The starting design was an 89-residue minibinder of four helices, modelled against a head-tail joining protein.

Target sequence: MILMAANFKPSDFSRKVELGSPQSHKTGAGINITSFVPAYSLHFKQQKRTLTQQYTLVGTRLDNSITVIVRHDVRNASQQQARIDGIVYDISDISPDDSNDAIRYDYLTLVKTTKGA

Starting binder: SAELERAEAAIRRAARRNPRVKRQLVRLIMAAERYAGNERRFARALARAARRVLRDSGGDRLLVRAVEVWGRSIGRQARRLYEEELRNQ

Computed backbone of the complex, before any changes:
């Protein structure tokens, strides 16, 4: 194992979420294709859920949803989709941190994009 | 703790048996996640959930107590993650 610089720990690595929008275009055959187009990336943390929380969500629209925490960015409210590790999610809700803290966060509820839409 | 374990069991039973109570529990989960940075707003959300569960359960005060115990626990958990992020700024 090669250690990174002495200041790095496994917990110091954070994943990125790409934020963006769907865009549609026609193929040469005239078929509409909708794909995710990223605009920018943010580091995120995922909220943790216990088994009781997960079981309570089963069978709802939020089944298999995740909530991610990103730093507040004025652009976040205008994005429709997010991509993490190649998987595209619809942004079902964005909840800004309304605390008085100097550093604020946005909370994004992500639901996997269903096929056939 | 044993109190939390009993509360969680009551929550799971209620969610399986009562769709109106389940909707309130789902709202509370989302409030805990979304209001992690605002303890006062979460406390208001928990109080609302308790009142609505009392109504939707037909007056089941043991279930309402379980909602309060469980709600405070999931709220603290979400707030700990928020506080870790704040300290790491």
């Amino acid at each position: 194992m090669i250690l990174m610089a002495a200041n790095f720990k496994p917990s110091d690595f954070s994943r990125k979420v790409e934020l963006g929008s769907p865009q549609s275009h026609k193929t040469g055959a005239g078929i509409n294709i909708t794909s995710f187009v990223p605009a920018y990336s943010l580091h995120f943390k995922q909220q943790k859920r216990t088994l009781t929380q997960q079981y309570t969500l089963v069978g709802t629209r939020l089944d298999n949803s995740i909530t991610v925490i990103v730093r507040h960015d004025v652009r976040n409210a205008s994005q429709q989709q997010a991509r993490i590790d190649g998987i595209v999610y619809d942004i079902s809700d964005i909840s800004p941190d309304d605390s008085n803290d100097a550093i604020r966060y946005d909370y994004l509820t992500l639901v996997k994009t269903t096929k056939g839409a | 703790s044993a109190e939390l374990e009993r509360a969680e069991a009551a929550i799971r039973r209620a969610a399986r048996r009562n769709p109106r109570v389940k909707r309130q529990l789902v709202r509370l989960i989302m409030a805990a996640e979304r209001y992690a940075g605002n303890e006062r707003r979460f406390a208001r959300a928990l109080a609302r959930a308790a009142r609505r569960v009392l109504r939707d359960s037909g007056g089941d005060r043991l279930l309402v107590r379980a909602v309060e115990v469980w709600g405070r626990s999931i709220g603290r958990q979400a707030r700990r993650l928020y506080e870790e992020e704040l300290r790491n700024q």

Binder helix 2 ran from the target's short helix around Leu57 to the strands bearing Thr67 and Asp93. Helix 4 stretched from target Gln53 to Tyr105, while helix 1 met target Thr52 and helix 3 reached target Asp98. None of these binders was made or assayed; all structures and binding effects are predictions.

Round 1 tried R34F+E85G. Binder Arg34 had formed a salt bridge with target Asp93 and a hydrogen bond to Thr109, and binder Glu85 had rested against target Lys45 and Tyr105. The predicted interaction lost much of its strength against the starting design. Phe34 lay against target Asp93, Ser95 and Tyr107 without either bond, and Gly85 made no steady contact. Either change could have been responsible.

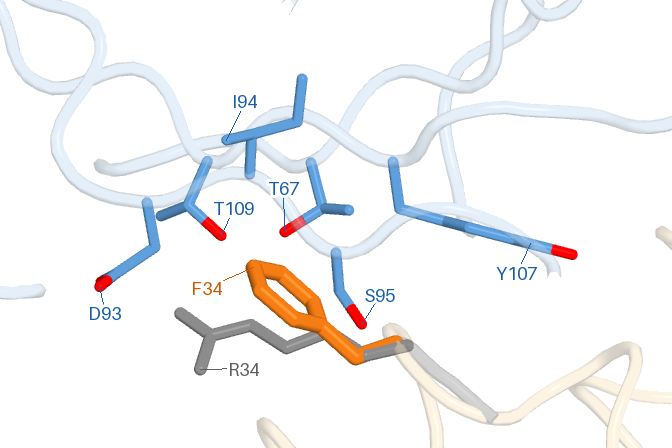
R34F near target Asp93, Ser95, Tyr107 and Thr109, with the old side chain gray, the new one orange and target residues blue. Throughout, dashed lines are the polar contacts of just the one model drawn; a bond that most other predictions lack is treated as absent in the text.

Round 2 tried E33N in helix 2. Binder Glu33 had paired with target Arg49 and hydrogen-bonded to Thr67 and, through its own backbone, Gln47. The variant was predicted to bind far less strongly than the running best. The binder sat differently, with Asn33 bonding to target Gln53 and the Lys48 backbone. A shorter, neutral amide probably could not replace the carboxylate.

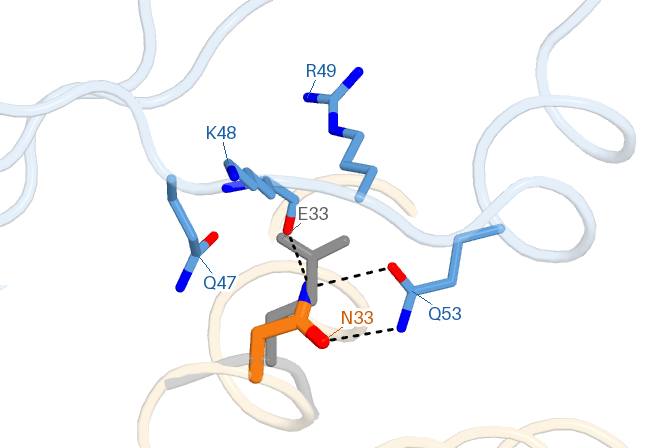
E33N with target Gln47, Lys48, Arg49 and Gln53, the old binder overlaid on the new pose.

Round 3 combined E33D+W70Y, shortening the acid that met target Arg49 and replacing the helix 4 tryptophan lying on target Thr52 and Gln53. After these swaps, computed affinity was far lower. In a different binding arrangement, Asp33 bonded to target Thr50 and Tyr70 touched target Leu57. Reach may have mattered as well as charge, though the effects of the two swaps could not be separated.

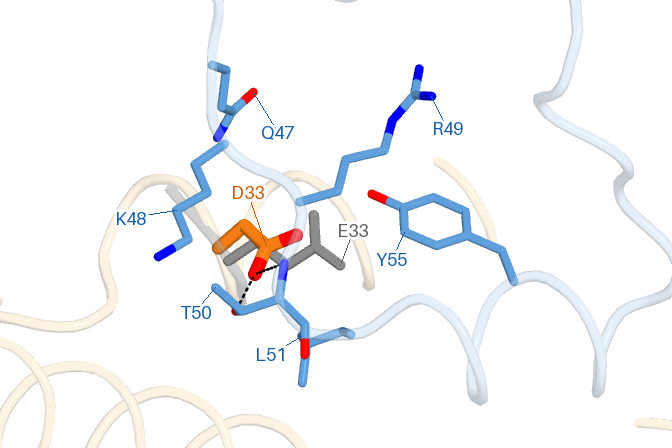
E33D with target Arg49, Thr50 and Leu51, the old binder overlaid on the new pose.

Round 4 tried R34K+R41M, on the binder arginines that had paired with target Asp93 and Asp98, respectively. The modelled hold on the target loosened sharply. The binder could not be placed reliably, leaving its new contacts unknown. Shortening one cation and removing the other may have weakened both salt bridges.

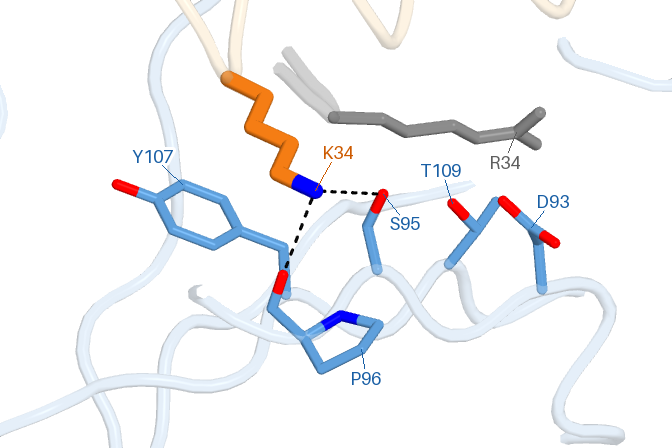
R34K with target Asp93, Ser95, Tyr107 and Thr109.

Round 5 made G37L at a binder loop glycine that had grazed target Asp97, Ser99 and Tyr107. The predicted interaction was much weaker than that of the running best. Leu37 made only glancing contact, and the binder shifted, losing hydrogen bonds to target Gln47, Asp97 and Arg71. The loop probably relied on glycine's small size or backbone freedom.

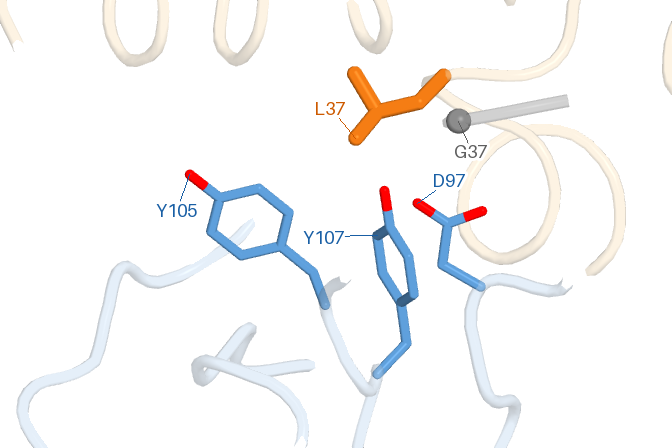
G37L beside target Asp97, Tyr105 and Tyr107.

Round 6 tried E33I+L86Y. Binder Glu33 had engaged target Arg49 and Thr67, whereas binder Leu86 had only brushed target Tyr105. The variant was expected to bind far less strongly. No dependable placement emerged, so contacts could not explain the result, although losing the carboxylate was a plausible cause.

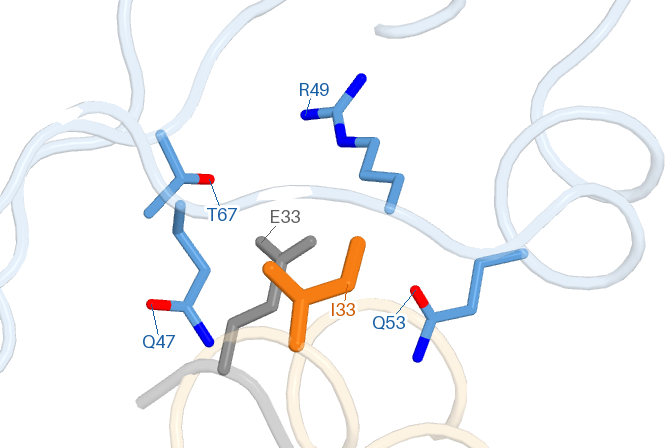
E33I with target Gln47, Arg49, Gln53 and Thr67.

Round 7 tried K22F+I29L in helix 2. Binder Lys22 had bonded to the backbone of target Val58, and binder Ile29 had nestled against target Gln53, Thr56 and Leu57. Afterwards, predicted affinity was far lower. The binder's position was uncertain. Phenylalanine cannot donate lysine's hydrogen bond and leucine branches differently from isoleucine, but neither effect was isolated.

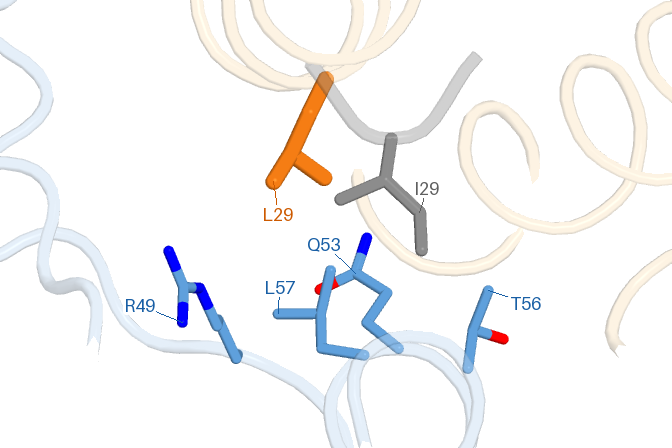
I29L with target Gln53, Thr56 and Leu57.

Round 8 made Q89F at the binder's C-terminus, where glutamine had bonded to target Arg71 and touched Ile103. The modelled hold tightened, and this variant replaced the start as the running best. Phe89 only skimmed target Arg71 and Tyr105, but binder Leu86 settled against target Lys45 and Ile69, and binder Tyr82 gained a bond to target Ser99. The benefit may have come indirectly, through the seating of helix 4.

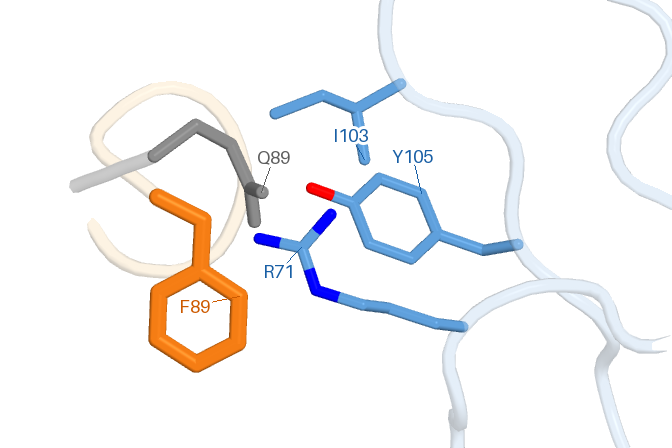
Q89F beside target Arg71, Ile103 and Tyr105.

Round 9 added M30Y+L81N to that design. Binder Met30 had touched target Leu62, and binder Leu81 target Gln47. The predicted interaction lost strength against the running best. Tyr30 and Asn81 formed hydrogen bonds to target Asp93 and Gln47, respectively, but binder Leu86 lost its new packing. The added polar bonds apparently did not repay the loss of nonpolar contact.

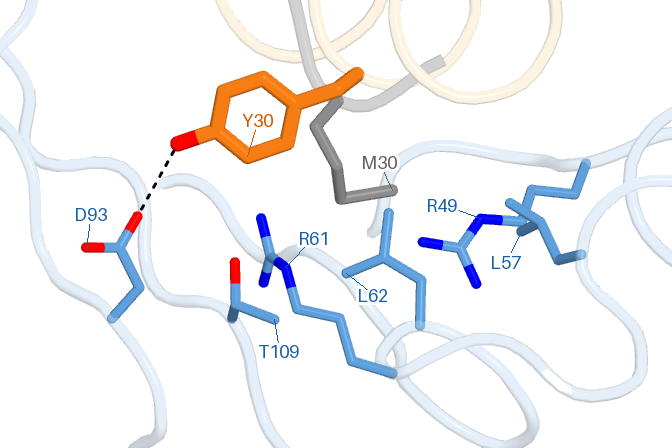
M30Y with target Leu57, Leu62, Asp93 and Thr109.

Round 10 tried R34Y+E85Q. Binder Arg34 still paired with target Asp93, while binder Glu85 now only grazed target Lys45 and Lys48. The variant was computed to bind less strongly. Tyr34 hydrogen-bonded to target Asp93 and Thr109, and Gln85 leaned on target Lys45. Neutral hydrogen bonds may have been a poor substitute for the salt bridge.

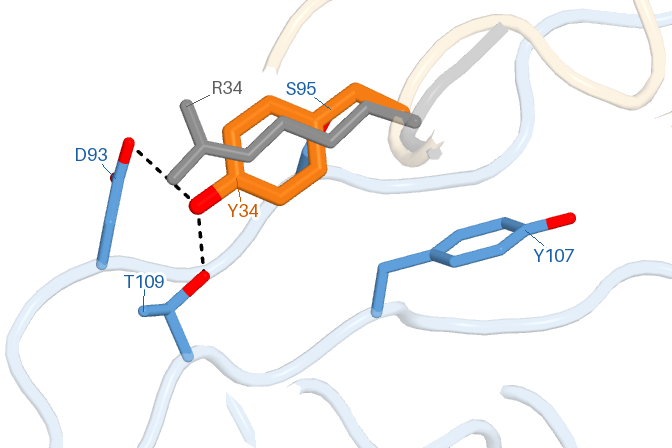
R34Y with target Asp93, Ser95, Tyr107 and Thr109.

Round 11 tried E85K, reversing the charge that lay loosely beside target Lys45 and Lys48. Predicted affinity was about the same, and the swap was not kept. Lys85 hardly met target Lys45, and a hydrogen bond gained elsewhere came with another lost. Charge at binder position 85 seemed to matter little.

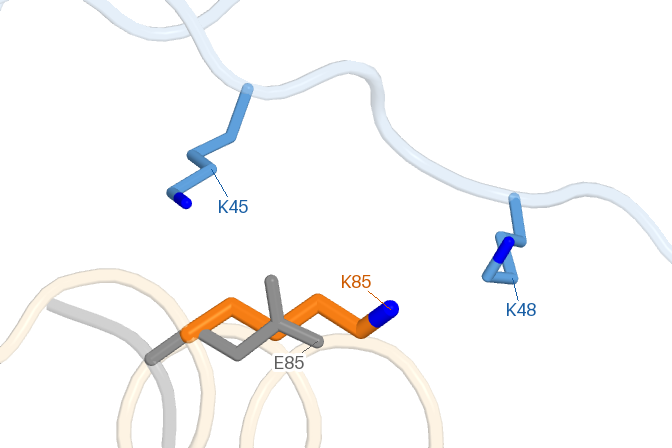
E85K near target Lys45 and Lys48.

Round 12 tried Y82S in helix 4. Binder Tyr82 had bonded to target Asp97, Ser99 and Asp101 and lain against Tyr105. With serine, the modelled hold loosened. Ser82 bonded to target Gln47 instead. The ring probably served both to pack and to carry the hydroxyl out to the target's acidic loop.

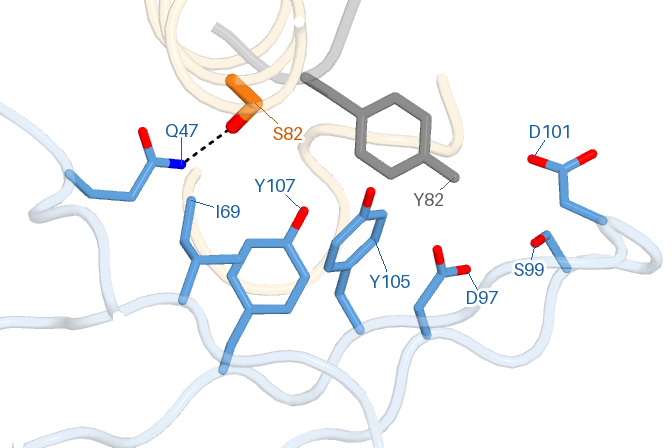
Y82S with target Gln47, Asp97, Ser99, Asp101 and Tyr105.

Round 13 tried R12Q+E85L. Binder Arg12, in helix 1, had bonded to target Thr52, and binder Glu85 still skimmed target Lys45 and Lys48. The predicted interaction gained strength, and both swaps joined Q89F in the running best. Gln12 kept the bond to Thr52. Leu85 packed among target Phe13, Lys45, Ile69 and Tyr105 and bonded to Tyr105 through its backbone, while binder Leu86 gave up its contacts there. Filling this largely nonpolar patch was the likelier source of the gain, though neither swap was tried alone.

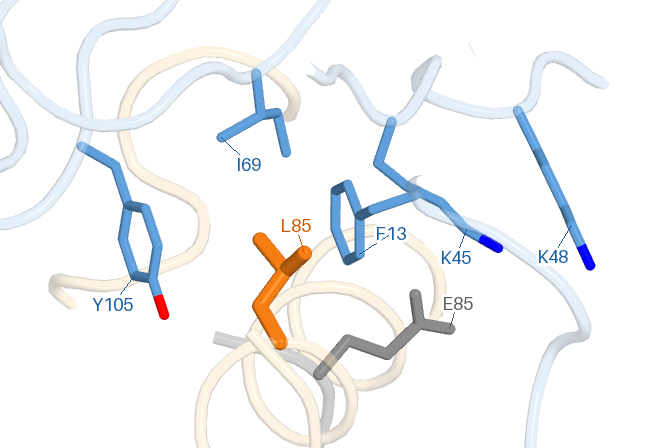
E85L with target Phe13, Lys45, Ile69 and Tyr105.

Round 14 made W70F, at the binder ring covering target Thr52 and Gln53. The variant was predicted to bind about as strongly as the running best, and Trp70 stayed. Phe70 covered the same residues, with small contact changes along binder helices 1 and 2. A smaller aromatic ring appeared sufficient.

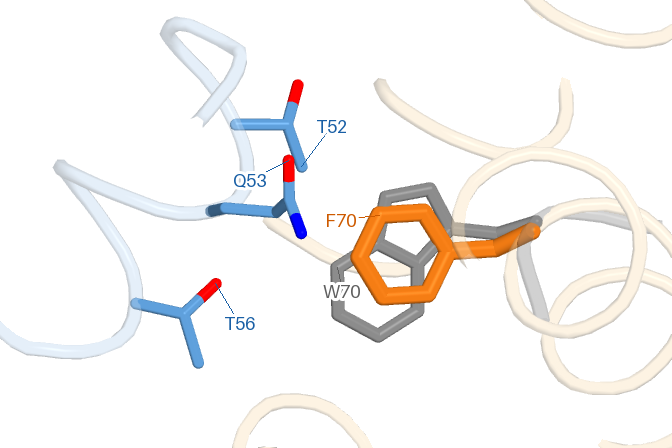
W70F against target Thr52, Gln53 and Thr56.

Round 15 tried E33D alone, at the glutamate linking target Gln47, Arg49 and Thr67. After the swap, computed affinity was far lower. Asp33 kept the bond to target Thr67 but lost those to Arg49 and Gln47, and binder Arg34 lost its bond to target Thr109. With the charge unchanged, the likely cause was a side chain one methylene too short.

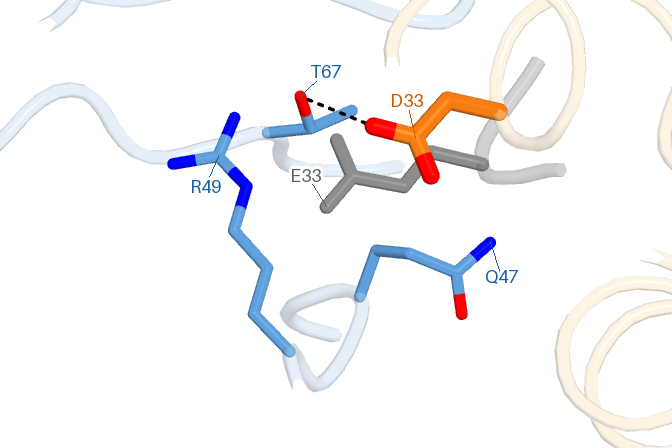
E33D with target Gln47, Arg49 and Thr67.

Round 16 tried E33L+F89Y. Binder Glu33 held the same polar network, and binder Phe89 by now lay against target Phe13, His43, Val70, Arg71 and Tyr105. The predicted hold loosened greatly. The complex was too uncertain for contacts to be read. Given the other swaps at position 33, losing glutamate could have sufficed, so the effect of Tyr89 remained unknown.

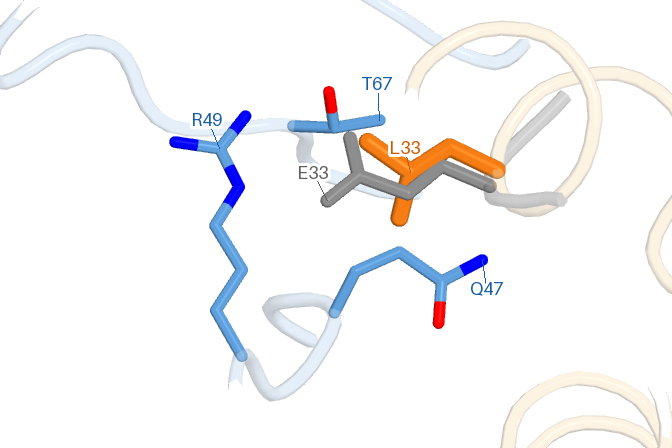
E33L with target Gln47, Arg49 and Thr67, the variant overlaid on the earlier design's pose.

Round 17 made R34A, trimming the side chain that bonded to target Asp93 and Thr109. The modelled interaction lost strength against the running best. Ala34 only brushed target Ser95 and Tyr107, and binder Phe89 lost its backbone bond to target Arg71. This single swap supported the inference that arginine's polar contacts contributed.

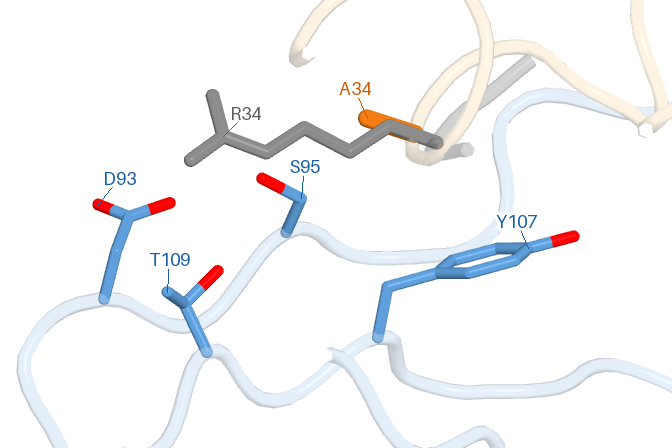
R34A with target Asp93, Ser95, Tyr107 and Thr109.

The best design overall came from round 13. It carried R12Q+E85L+Q89F, had a confidently modelled interface, and was predicted to bind far better than the start.

Final binder: SAELERAEAAIQRAARRNPRVKRQLVRLIMAAERYAGNERRFARALARAARRVLRDSGGDRLLVRAVEVWGRSIGRQARRLYEELLRNF

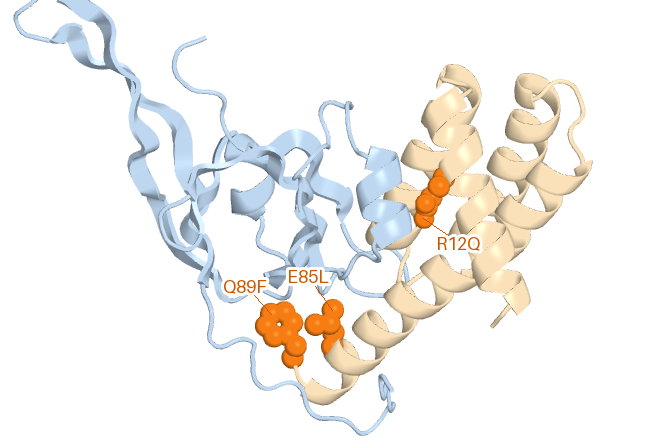
The final complex, with the target pale blue, the binder pale orange and the side chains changed from the start as orange spheres.

For this target, the predictions favored charged anchors on binder helix 2 and nonpolar packing at the end of helix 4. Binder position 33 called for glutamate, apparently for the charge and length to engage target Arg49 and Thr67 together. Arginine was preferred at 34, facing target Asp93, glycine at 37 in the loop, and tyrosine at 82, reaching target Asp97 and Tyr105. Leucine at 85, which arrived together with Gln12, and phenylalanine at 89 covered the patch around target Phe13 and Tyr105. Position 70 accepted tryptophan or phenylalanine.

The predictions argued against shortening or neutralizing binder Glu33, replacing Arg34, adding bulk at Gly37 or shrinking Tyr82. They also leaned toward keeping binder Lys22, Ile29, Met30, Arg41 and Leu81, although these were changed only in pairs.